Designing a helical binder for a cassava Copia-like domain

How can a small protein hold on to a helical surface where greasy side chains lie among positive charges? Nonpolar groups gain from being covered, while arginine and lysine resist burial unless they find a polar partner. That is the problem posed by this site on the retrotransposon Copia-like N-terminal domain-containing protein of Manihot esculenta.

Target sequence: MANATNPTAANVTLDPELESALTLSNSDNPGIKLVSNLLIGPNYLFWTRSMTIALRAKDKLGFVIGKISKPNSDAPEYKKWITVDSMIISWILNSISRDLSDGFLYAPSAHDLWNDIARDLGKVMVLCFSKSRKNWLI

Starting binder, a 64-residue design with two helices: SIKAMIEYLEEGAEGIQEFIEWKIGYLEENPDSEEYDEDAEKLEESIELLKDTKAEIEFLKSLL

Modelled complex:
């Protein structure tokens, strides 16, 4: 017979937005590819836009943009947060070409991973545009 | 063609705008970063690039 009594301490009111973000659907697993085209470098802008849409559809964008911060290790939601964050890291890594993903394997969170990609590849995108624009203007 | 040049610059400006927005948020989140001053300098360079790019787009549009 299932135990009808649950501890009530874990039912302290959480922010509804946090509660939704910590929820995983039956289709959520670490092997999912969120986008059809892997990040290869030159497609960074298109890839970022596609990933943003996919993550928003799963209500997980807050993890990567930093709106859903890692709780203290003592918080009741800590273990669930780690589980969801780790799954998002896997989704991002599965959406990057293997040539690039080796450089990002050690990010400690989805937010750090997203920032590492933006810093590295966003910088390359800006530099390439700046150089290409100057060649056009000569 | 002038239209092809405008499209190229507009696509680039969109990317630069998105990168600027990301870096502003990144710097707000990391006010004590060891790289803060370097990142802020690069942000200013990106803002100037966007400004110049938008001016170039407007100039090219005036030729149509």
């Amino acid at each position: 017979m299932a135990n009808a009594t649950n501890p009530t301490a874990a039912n302290v009111t959480l922010d509804p937005e946090l509660e939704s973000a910590l929820t995983l659907s039956n289709s959520d697993n670490p092997g999912i590819k969120l986008v059809s085209n892997l990040l290869i470098g030159p497609n960074y802008l298109f890839w970022t836009r596609s990933m943003t849409i996919a993550l928003r559809a799963k209500d997980k964008l807050g993890f990567v943009i930093g709106k859903i911060s890692k709780p203290n290790s003592d918080a009741p939601e800590y273990k669930k947060w780690i589980t969801v964050d780790s799954m998002i890291i896997s989704w991002i890594l599965n959406s990057i070409s293997r040539d690039l993903s080796d450089g990002f394997l050690y990010a400690p969170s989805a937010h750090d991973l997203w920032n590492d990609i933006a810093r590295d590849l966003g910088k390359v995108m800006v530099l390439c545009f700046s150089k290409s624009r100057k060649n056009w203007l000569i | 063609s002038i239209k092809a040049m405008i499209e190229y610059l507009e696509e680039g400006a969109e990317g630069i705008q998105e990168f600027i927005e990301w870096k502003i948020g990144y710097l707000e989140e990391n006010p004590d970063s060891e790289e803060y001053d370097e990142d802020a300098e690069k942000l200013e360079e990106s803002i100037e690039l966007l400004k110049d790019t938008k001016a170039e787009i407007e100039f090219l549009k005036s030729l149509l």

All structures and effects described here are computed predictions for the interface, and none has been measured. Each mutant is compared with the parent, meaning the best design so far. Replacements are always in the binder, and the residues they contact belong to the target.

Mutant 1 is Tyr8→Phe/Glu14→Lys, both in the first helix. Tyr8 rests on the target's Phe129 and hydrogen-bonds to Ser132, while Glu14 forms a salt bridge with Arg49. What follows from removing a hydroxyl and reversing a charge?

Prediction: The mutant scores far below the parent, with no reliable binding position. A lysine facing Arg49 would turn attraction into repulsion, a plausible cause, although the two replacements are not separated here.

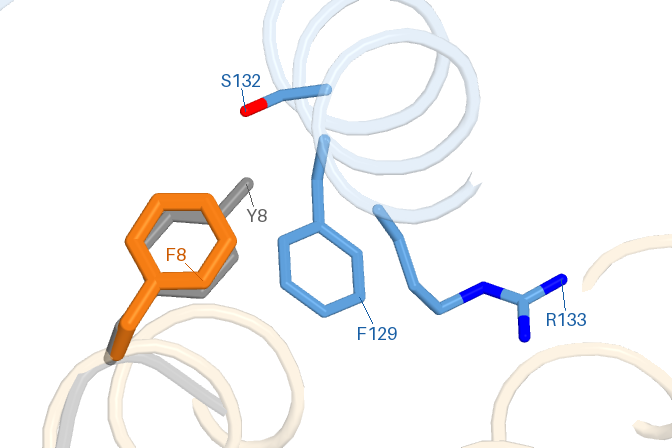
Tyr8→Phe laid onto the parent's pose near Phe129, Ser132 and Arg133, with the old side chain gray, the new one orange and target residues blue. Only one of the repeated predictions is pictured each time, with dashes for its possible hydrogen bonds; the description keeps to bonds found in a majority of the models.

Mutant 2 is Tyr8→Phe/Glu56→Asp. In the second helix, Glu56 lies against the target's Arg133 and Leu137 and pairs with the arginine's charge. How does a shorter acid fare alongside the loss of Tyr8's hydrogen bond to Ser132?

Prediction: The modelled interaction gets stronger, and this mutant becomes the parent. Phe8 packs against Phe129 and Ser132. Asp56 keeps the salt bridge but gives up the packing, and binder Leu49 also leaves Arg133. The ring and the charge seem to be what matter, though these contacts do not explain the gain.

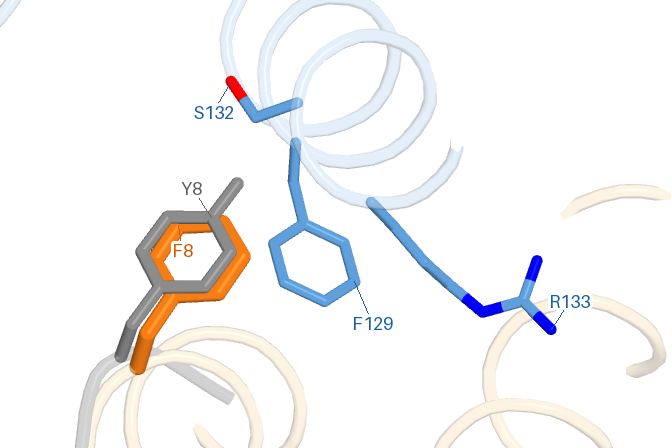
Tyr8→Phe beside the target's Phe129, Ser132 and Arg133.

Mutant 3 is Leu49→Asn/Asp56→Met, both in the second helix. Leu49 covers the target's Phe129 and Ser130, and Asp56 pairs with Arg133. Can a polar and a nonpolar position trade character?

Prediction: The calculation strongly disfavors the pair and finds no convincing complex. Asparagine is probably a poor cover for an aromatic ring, and methionine offers the arginine no countercharge.

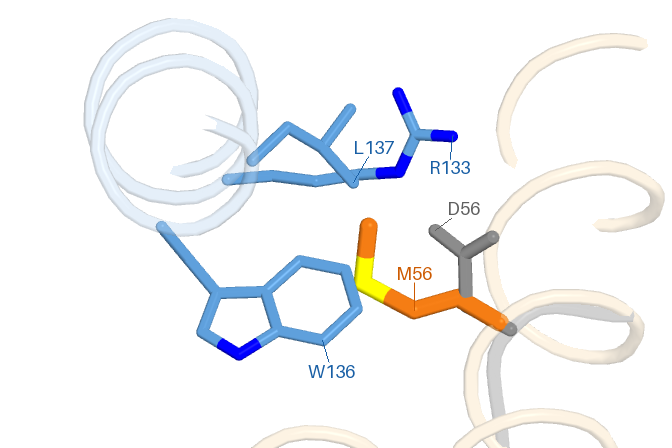
Asp56→Met laid onto the parent's pose near the target's Arg133, Trp136 and Leu137.

Mutant 4 is Glu29→Lys/Thr53→Ile. Glu29, late in the first helix, hydrogen-bonds to the target's His111, and Thr53, in the second, touches Phe129. What do a positive charge and a greasier side chain do here?

Prediction: This is expected to be a much weaker binder, and its placement is uncertain. Lysine cannot accept a hydrogen bond as glutamate can, and isoleucine may crowd Phe129. Either could be responsible.

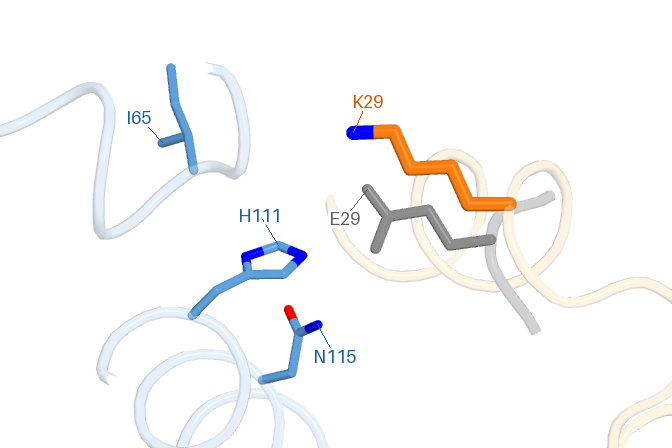
Glu29→Lys laid onto the parent's pose near the target's Ile65, His111 and Asn115.

Mutant 5 is Phe8→Gln/Phe19→Tyr. Phe8 contacts the target's Phe129 and Ser132, while Phe19, midway along the first helix, lies over Gly122, Lys123 and Val126. How does the site respond to more polar side chains?

Prediction: The modelled interaction gets much weaker. The binder shifts, Gln8 finds no lasting partner, Tyr19 only grazes Met125, and binder Met5 comes off Trp136. The two phenyl rings probably help set the helix in place through nonpolar packing.

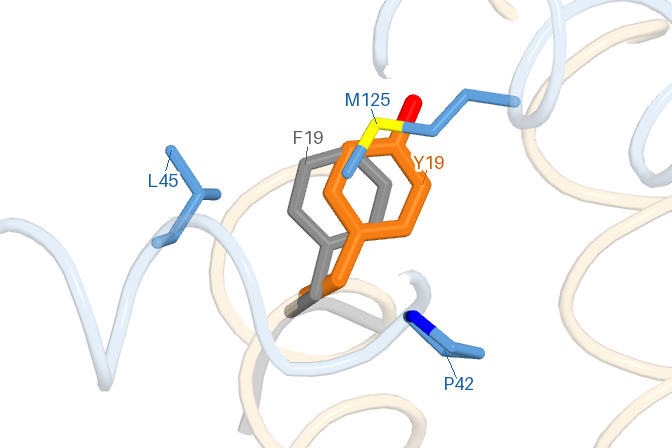
Phe19→Tyr, with the parent laid onto the new pose, near the target's Pro42, Leu45 and Met125.

Mutant 6 is Glu14→Ser/Asp32→Gly. Glu14 pairs with the target's Arg49, whereas Asp32 sits in the loop without a regular partner. What is the effect of removing both acids?

Prediction: The pair is predicted to be harmless but no real help, so the parent stays. Ser14 hydrogen-bonds to Arg49, and Gly32 remains out of contact. New salt bridges join binder Glu11 to Arg49 and binder Asp39 to Arg119, which may make up for the lost one.

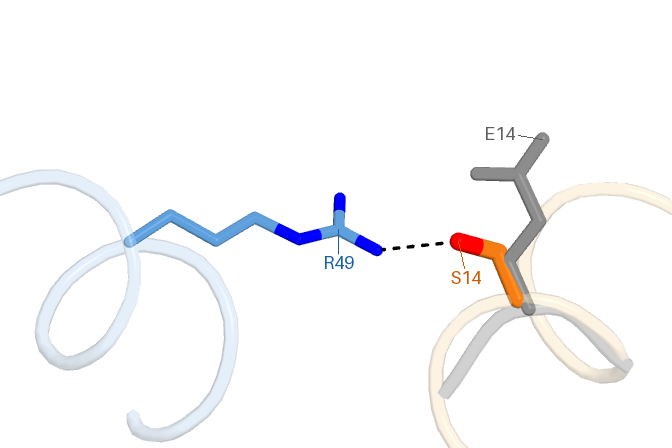
Glu14→Ser beside the target's Arg49.

Mutant 7 is Ile16→Met/Leu60→Arg. Ile16, in the first helix, meets the target's Val126 and Phe129, and Leu60, near the end of the second, leans on Trp136. How do longer, more flexible side chains fare?

Prediction: They are predicted to be very harmful, leaving no dependable pose. Arginine brings a positive charge toward an already basic region, and methionine may fit less snugly than branched isoleucine.

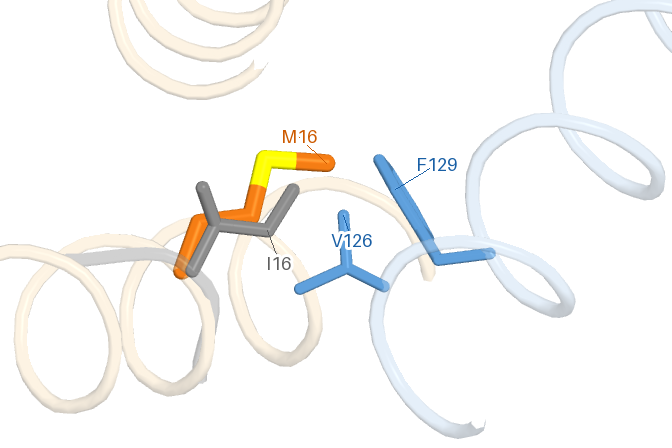
Ile16→Met laid onto the parent's pose near the target's Val126 and Phe129.

Mutant 8 is Ile16→Val/Asp56→Trp. It trims the side chain touching the target's Val126 and Phe129 and puts a large ring in place of Arg133's acidic partner. What results?

Prediction: The mutant scores far below the parent and cannot be placed with confidence. Tryptophan might stack on an arginine, but it cannot form a salt bridge and needs much more room. Valine's share in the result is unknown.

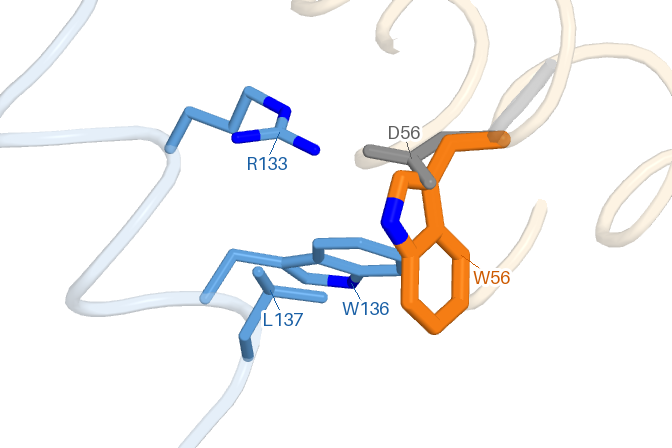
Asp56→Trp laid onto the parent's pose near the target's Arg133, Trp136 and Leu137.

Mutant 9 is Phe8→Trp/Glu29→Asp. Phe8 sits against the target's Phe129 and Ser132, and Glu29 reaches His111. What happens with a larger ring and a shorter acid?

Prediction: This mutant is expected to be a weaker binder. Trp8 keeps both contacts and adds Arg133, but Asp29 loses hold of His111, perhaps for lack of reach. The target's Arg119 gains a salt bridge from binder Asp39 and loses its hydrogen bond with binder Tyr26. More contact at one position does not guarantee a better interface.

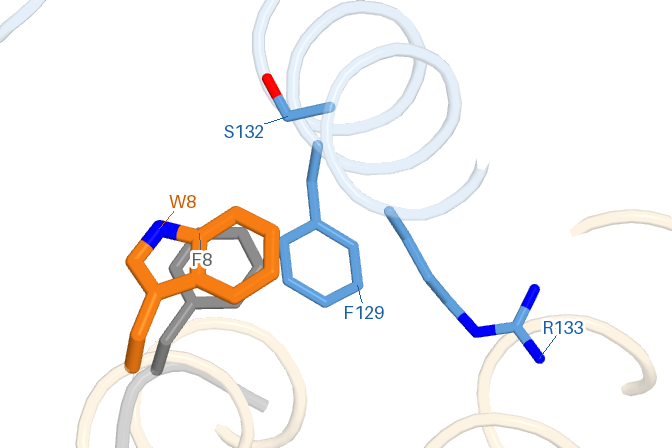
Phe8→Trp beside the target's Phe129, Ser132 and Arg133.

Mutant 10 is Ile16→Val/Asp56→Glu. Ile16 packs on the target's Val126 and Phe129, and Asp56 pairs with Arg133. What comes of taking a carbon from one and adding a carbon to the other?

Prediction: The modelled interaction gets far weaker, with no trustworthy pose. The contacts do not explain so large a loss, since Glu56 paired with Arg133 in the starting design. Reduced packing at position 16 may contribute in this setting.

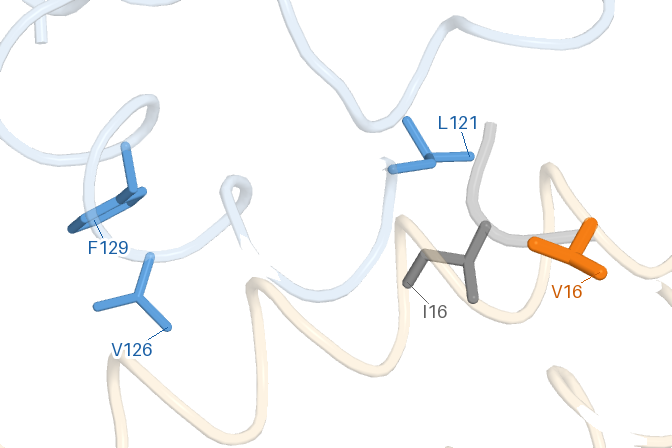
Ile16→Val near the target's Leu121, Val126 and Phe129.

Mutant 11 is Gly15→Asp/Glu29→Arg. Gly15, in the first helix, just brushes the target's Leu45 and Met125, while Glu29 bonds to His111. How are charged newcomers received at these positions?

Prediction: The pair is strongly disfavored by the calculation, which settles on no clear arrangement. Aspartate may force a charge into a tight nonpolar space, and arginine, like lysine, cannot stand in for Glu29 as a hydrogen-bond acceptor.

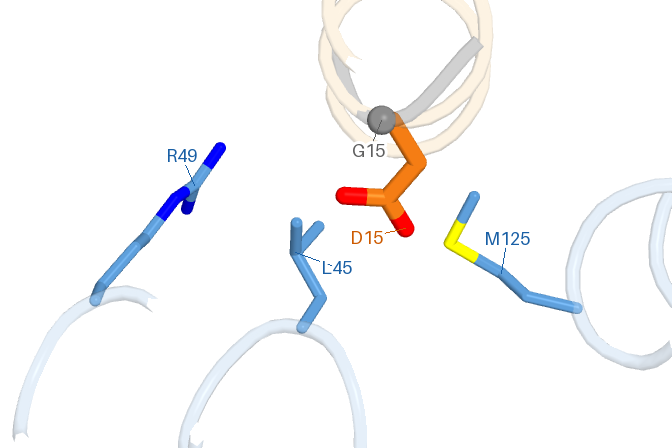
Gly15→Asp laid onto the parent's pose near the target's Leu45, Arg49 and Met125.

Mutant 12 is Ile16→Trp/Glu18→Arg. Ile16 contacts the target's Val126 and Phe129, and nearby Glu18 forms a salt bridge with Arg49. What do added bulk and a reversed charge bring?

Prediction: A much weaker binder is expected, with no credible binding position. Tryptophan may be too large for the space, and Arg18 would probably repel Arg49, echoing the charge reversal at position 14.

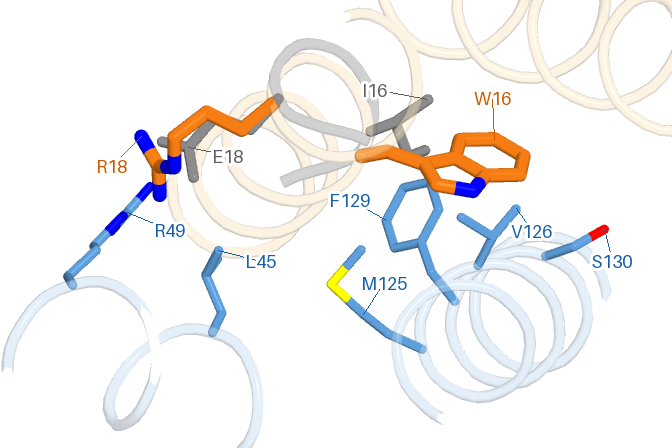
Ile16→Trp/Glu18→Arg laid onto the parent's pose near the target's Leu45, Arg49, Met125, Val126, Phe129 and Ser130.

Mutant 13 is Ile16→Val/Lys42→Phe. Ile16 touches the target's Val126 and Phe129, while Lys42, in the second helix, has no steady partner. How does a smaller side chain on one helix combine with a ring on the other?

Prediction: The combination is favored by the calculation and becomes the parent. Val16 keeps only Phe129, while Phe42 packs against Lys123, Val126 and Leu127. Binder Met5 gains Leu137, Phe8 gains Arg133, and Tyr26 packs on Arg119 instead of hydrogen-bonding to it. Phe42 plausibly covers what valine vacates and removes a positive charge near Lys123. That would fit valine's poorer showing in mutants 8 and 10, although neither replacement is tested alone.

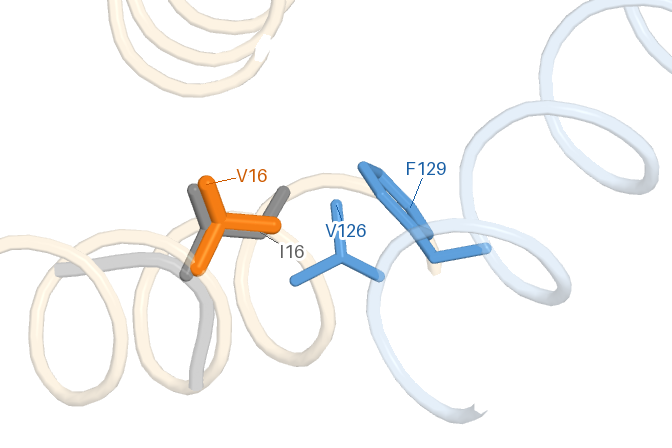
Ile16→Val beside the target's Val126 and Phe129.

Mutant 14 is Glu29→Trp/Glu38→Tyr. Glu29 hydrogen-bonds to the target's His111, and Glu38, in the second helix, now forms a salt bridge with Lys123. How do aromatic rings compare with these acids?

Prediction: The mutant scores below the parent. Trp29 rests against His111, and Tyr38 both packs on Lys123 and hydrogen-bonds to it. The new packing apparently fails to repay the loss of two negative charges beside a basic surface.

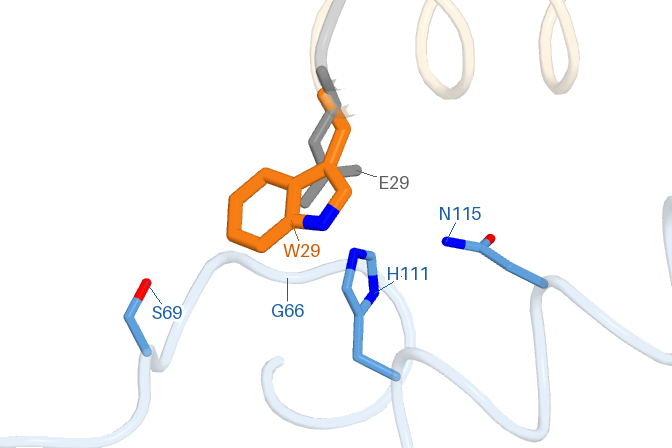
Glu29→Trp near the target's Gly66, Ser69, His111 and Asn115.

Mutant 15 is Phe8→Thr/Phe19→Trp. In this parent Phe8 touches the target's Phe129, Ser132, Arg133 and Trp136, and Phe19 covers Gly122, Lys123 and Val126. What if one shrinks while the other grows?

Prediction: The modelled interaction gets weaker. Trp19 adds Met125 and a hydrogen bond to the backbone of Ala118, but Thr8 retains only Trp136. Binder Met5, Leu9 and Tyr26 lose their packing on Leu137, Arg133 and Arg119, respectively. Losses along the helix seem to outweigh the local gain.

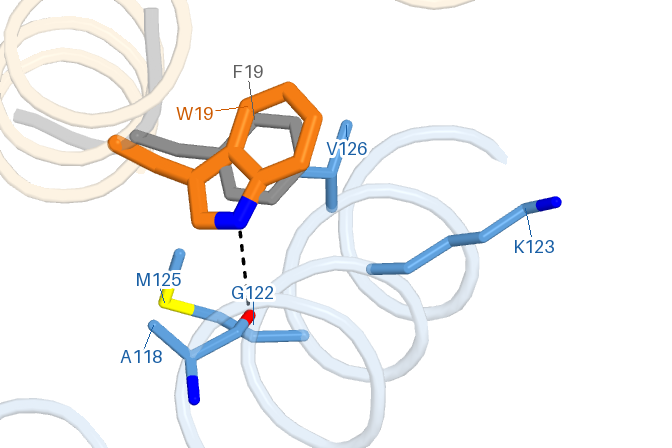
Phe19→Trp beside the target's Ala118, Gly122, Lys123, Met125 and Val126.

Mutant 16 is Phe8→Leu/Asp39→Val. Phe8 spans the target patch from Phe129 to Trp136, and Asp39, in the second helix, pairs with Arg119. How do branched nonpolar side chains serve here?

Prediction: They are predicted to be very harmful together, and no well-defined complex emerges. Leucine lacks the ring's broad face and valine cannot form the salt bridge, so both may contribute.

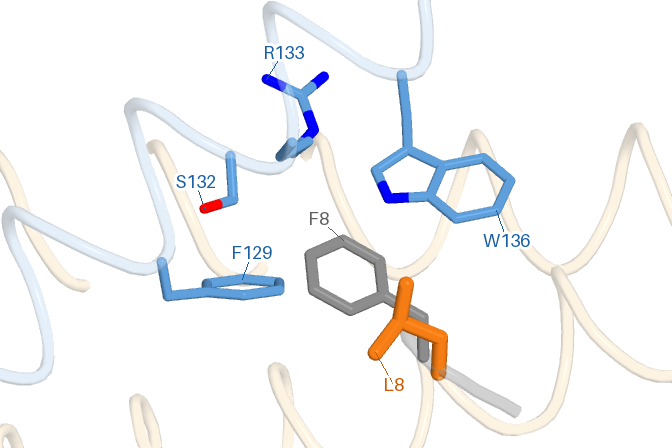
Phe8→Leu laid onto the parent's pose near the target's Phe129, Ser132, Arg133 and Trp136.

The best design overall is mutant 13, which carries Tyr8→Phe/Ile16→Val/Lys42→Phe/Glu56→Asp. It is expected to be a much stronger binder than the starting design, and its interface is modelled with confidence.

Final sequence: SIKAMIEFLEEGAEGVQEFIEWKIGYLEENPDSEEYDEDAEFLEESIELLKDTKADIEFLKSLL

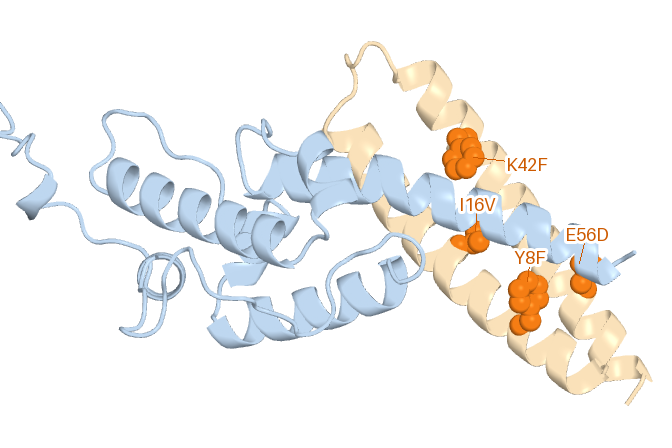
The whole final complex, with the target pale blue, the binder pale orange and side chains that differ from the start shown as orange spheres.

What, then, does this target want? The predictions favor nonpolar cover from both binder helices. Binder Phe8, Leu9, Val16, Leu49 and Thr53 surround the target's Phe129, binder Phe19 and Phe42 cover Val126 and Lys123, and binder Met5 meets Trp136 and Leu137. Binder Trp22 and Tyr26, never varied, lie against Asn115 and Arg119. Phenylalanine is the best-supported choice at binder positions 8 and 19, and valine at 16 is favored only in company with Phe42.

Around this core, the predictions favor acids facing the target's basic and polar groups: binder Glu14 and Glu18 for Arg49, Glu29 for His111, Glu38 for Lys123, Asp39 for Arg119 and Asp56 for Arg133. Serine appears tolerable at 14, where another acid can reach Arg49. The calculations disfavor mutants with positive charge at binder positions 14, 18, 29 or 60, an acid at 15, bulk at 16, a polar amide at 8 or 49, or a nonpolar side chain at 39 or 56. Because every mutant carries paired replacements, these preferences are inferences about single positions and remain to be tested by experiment.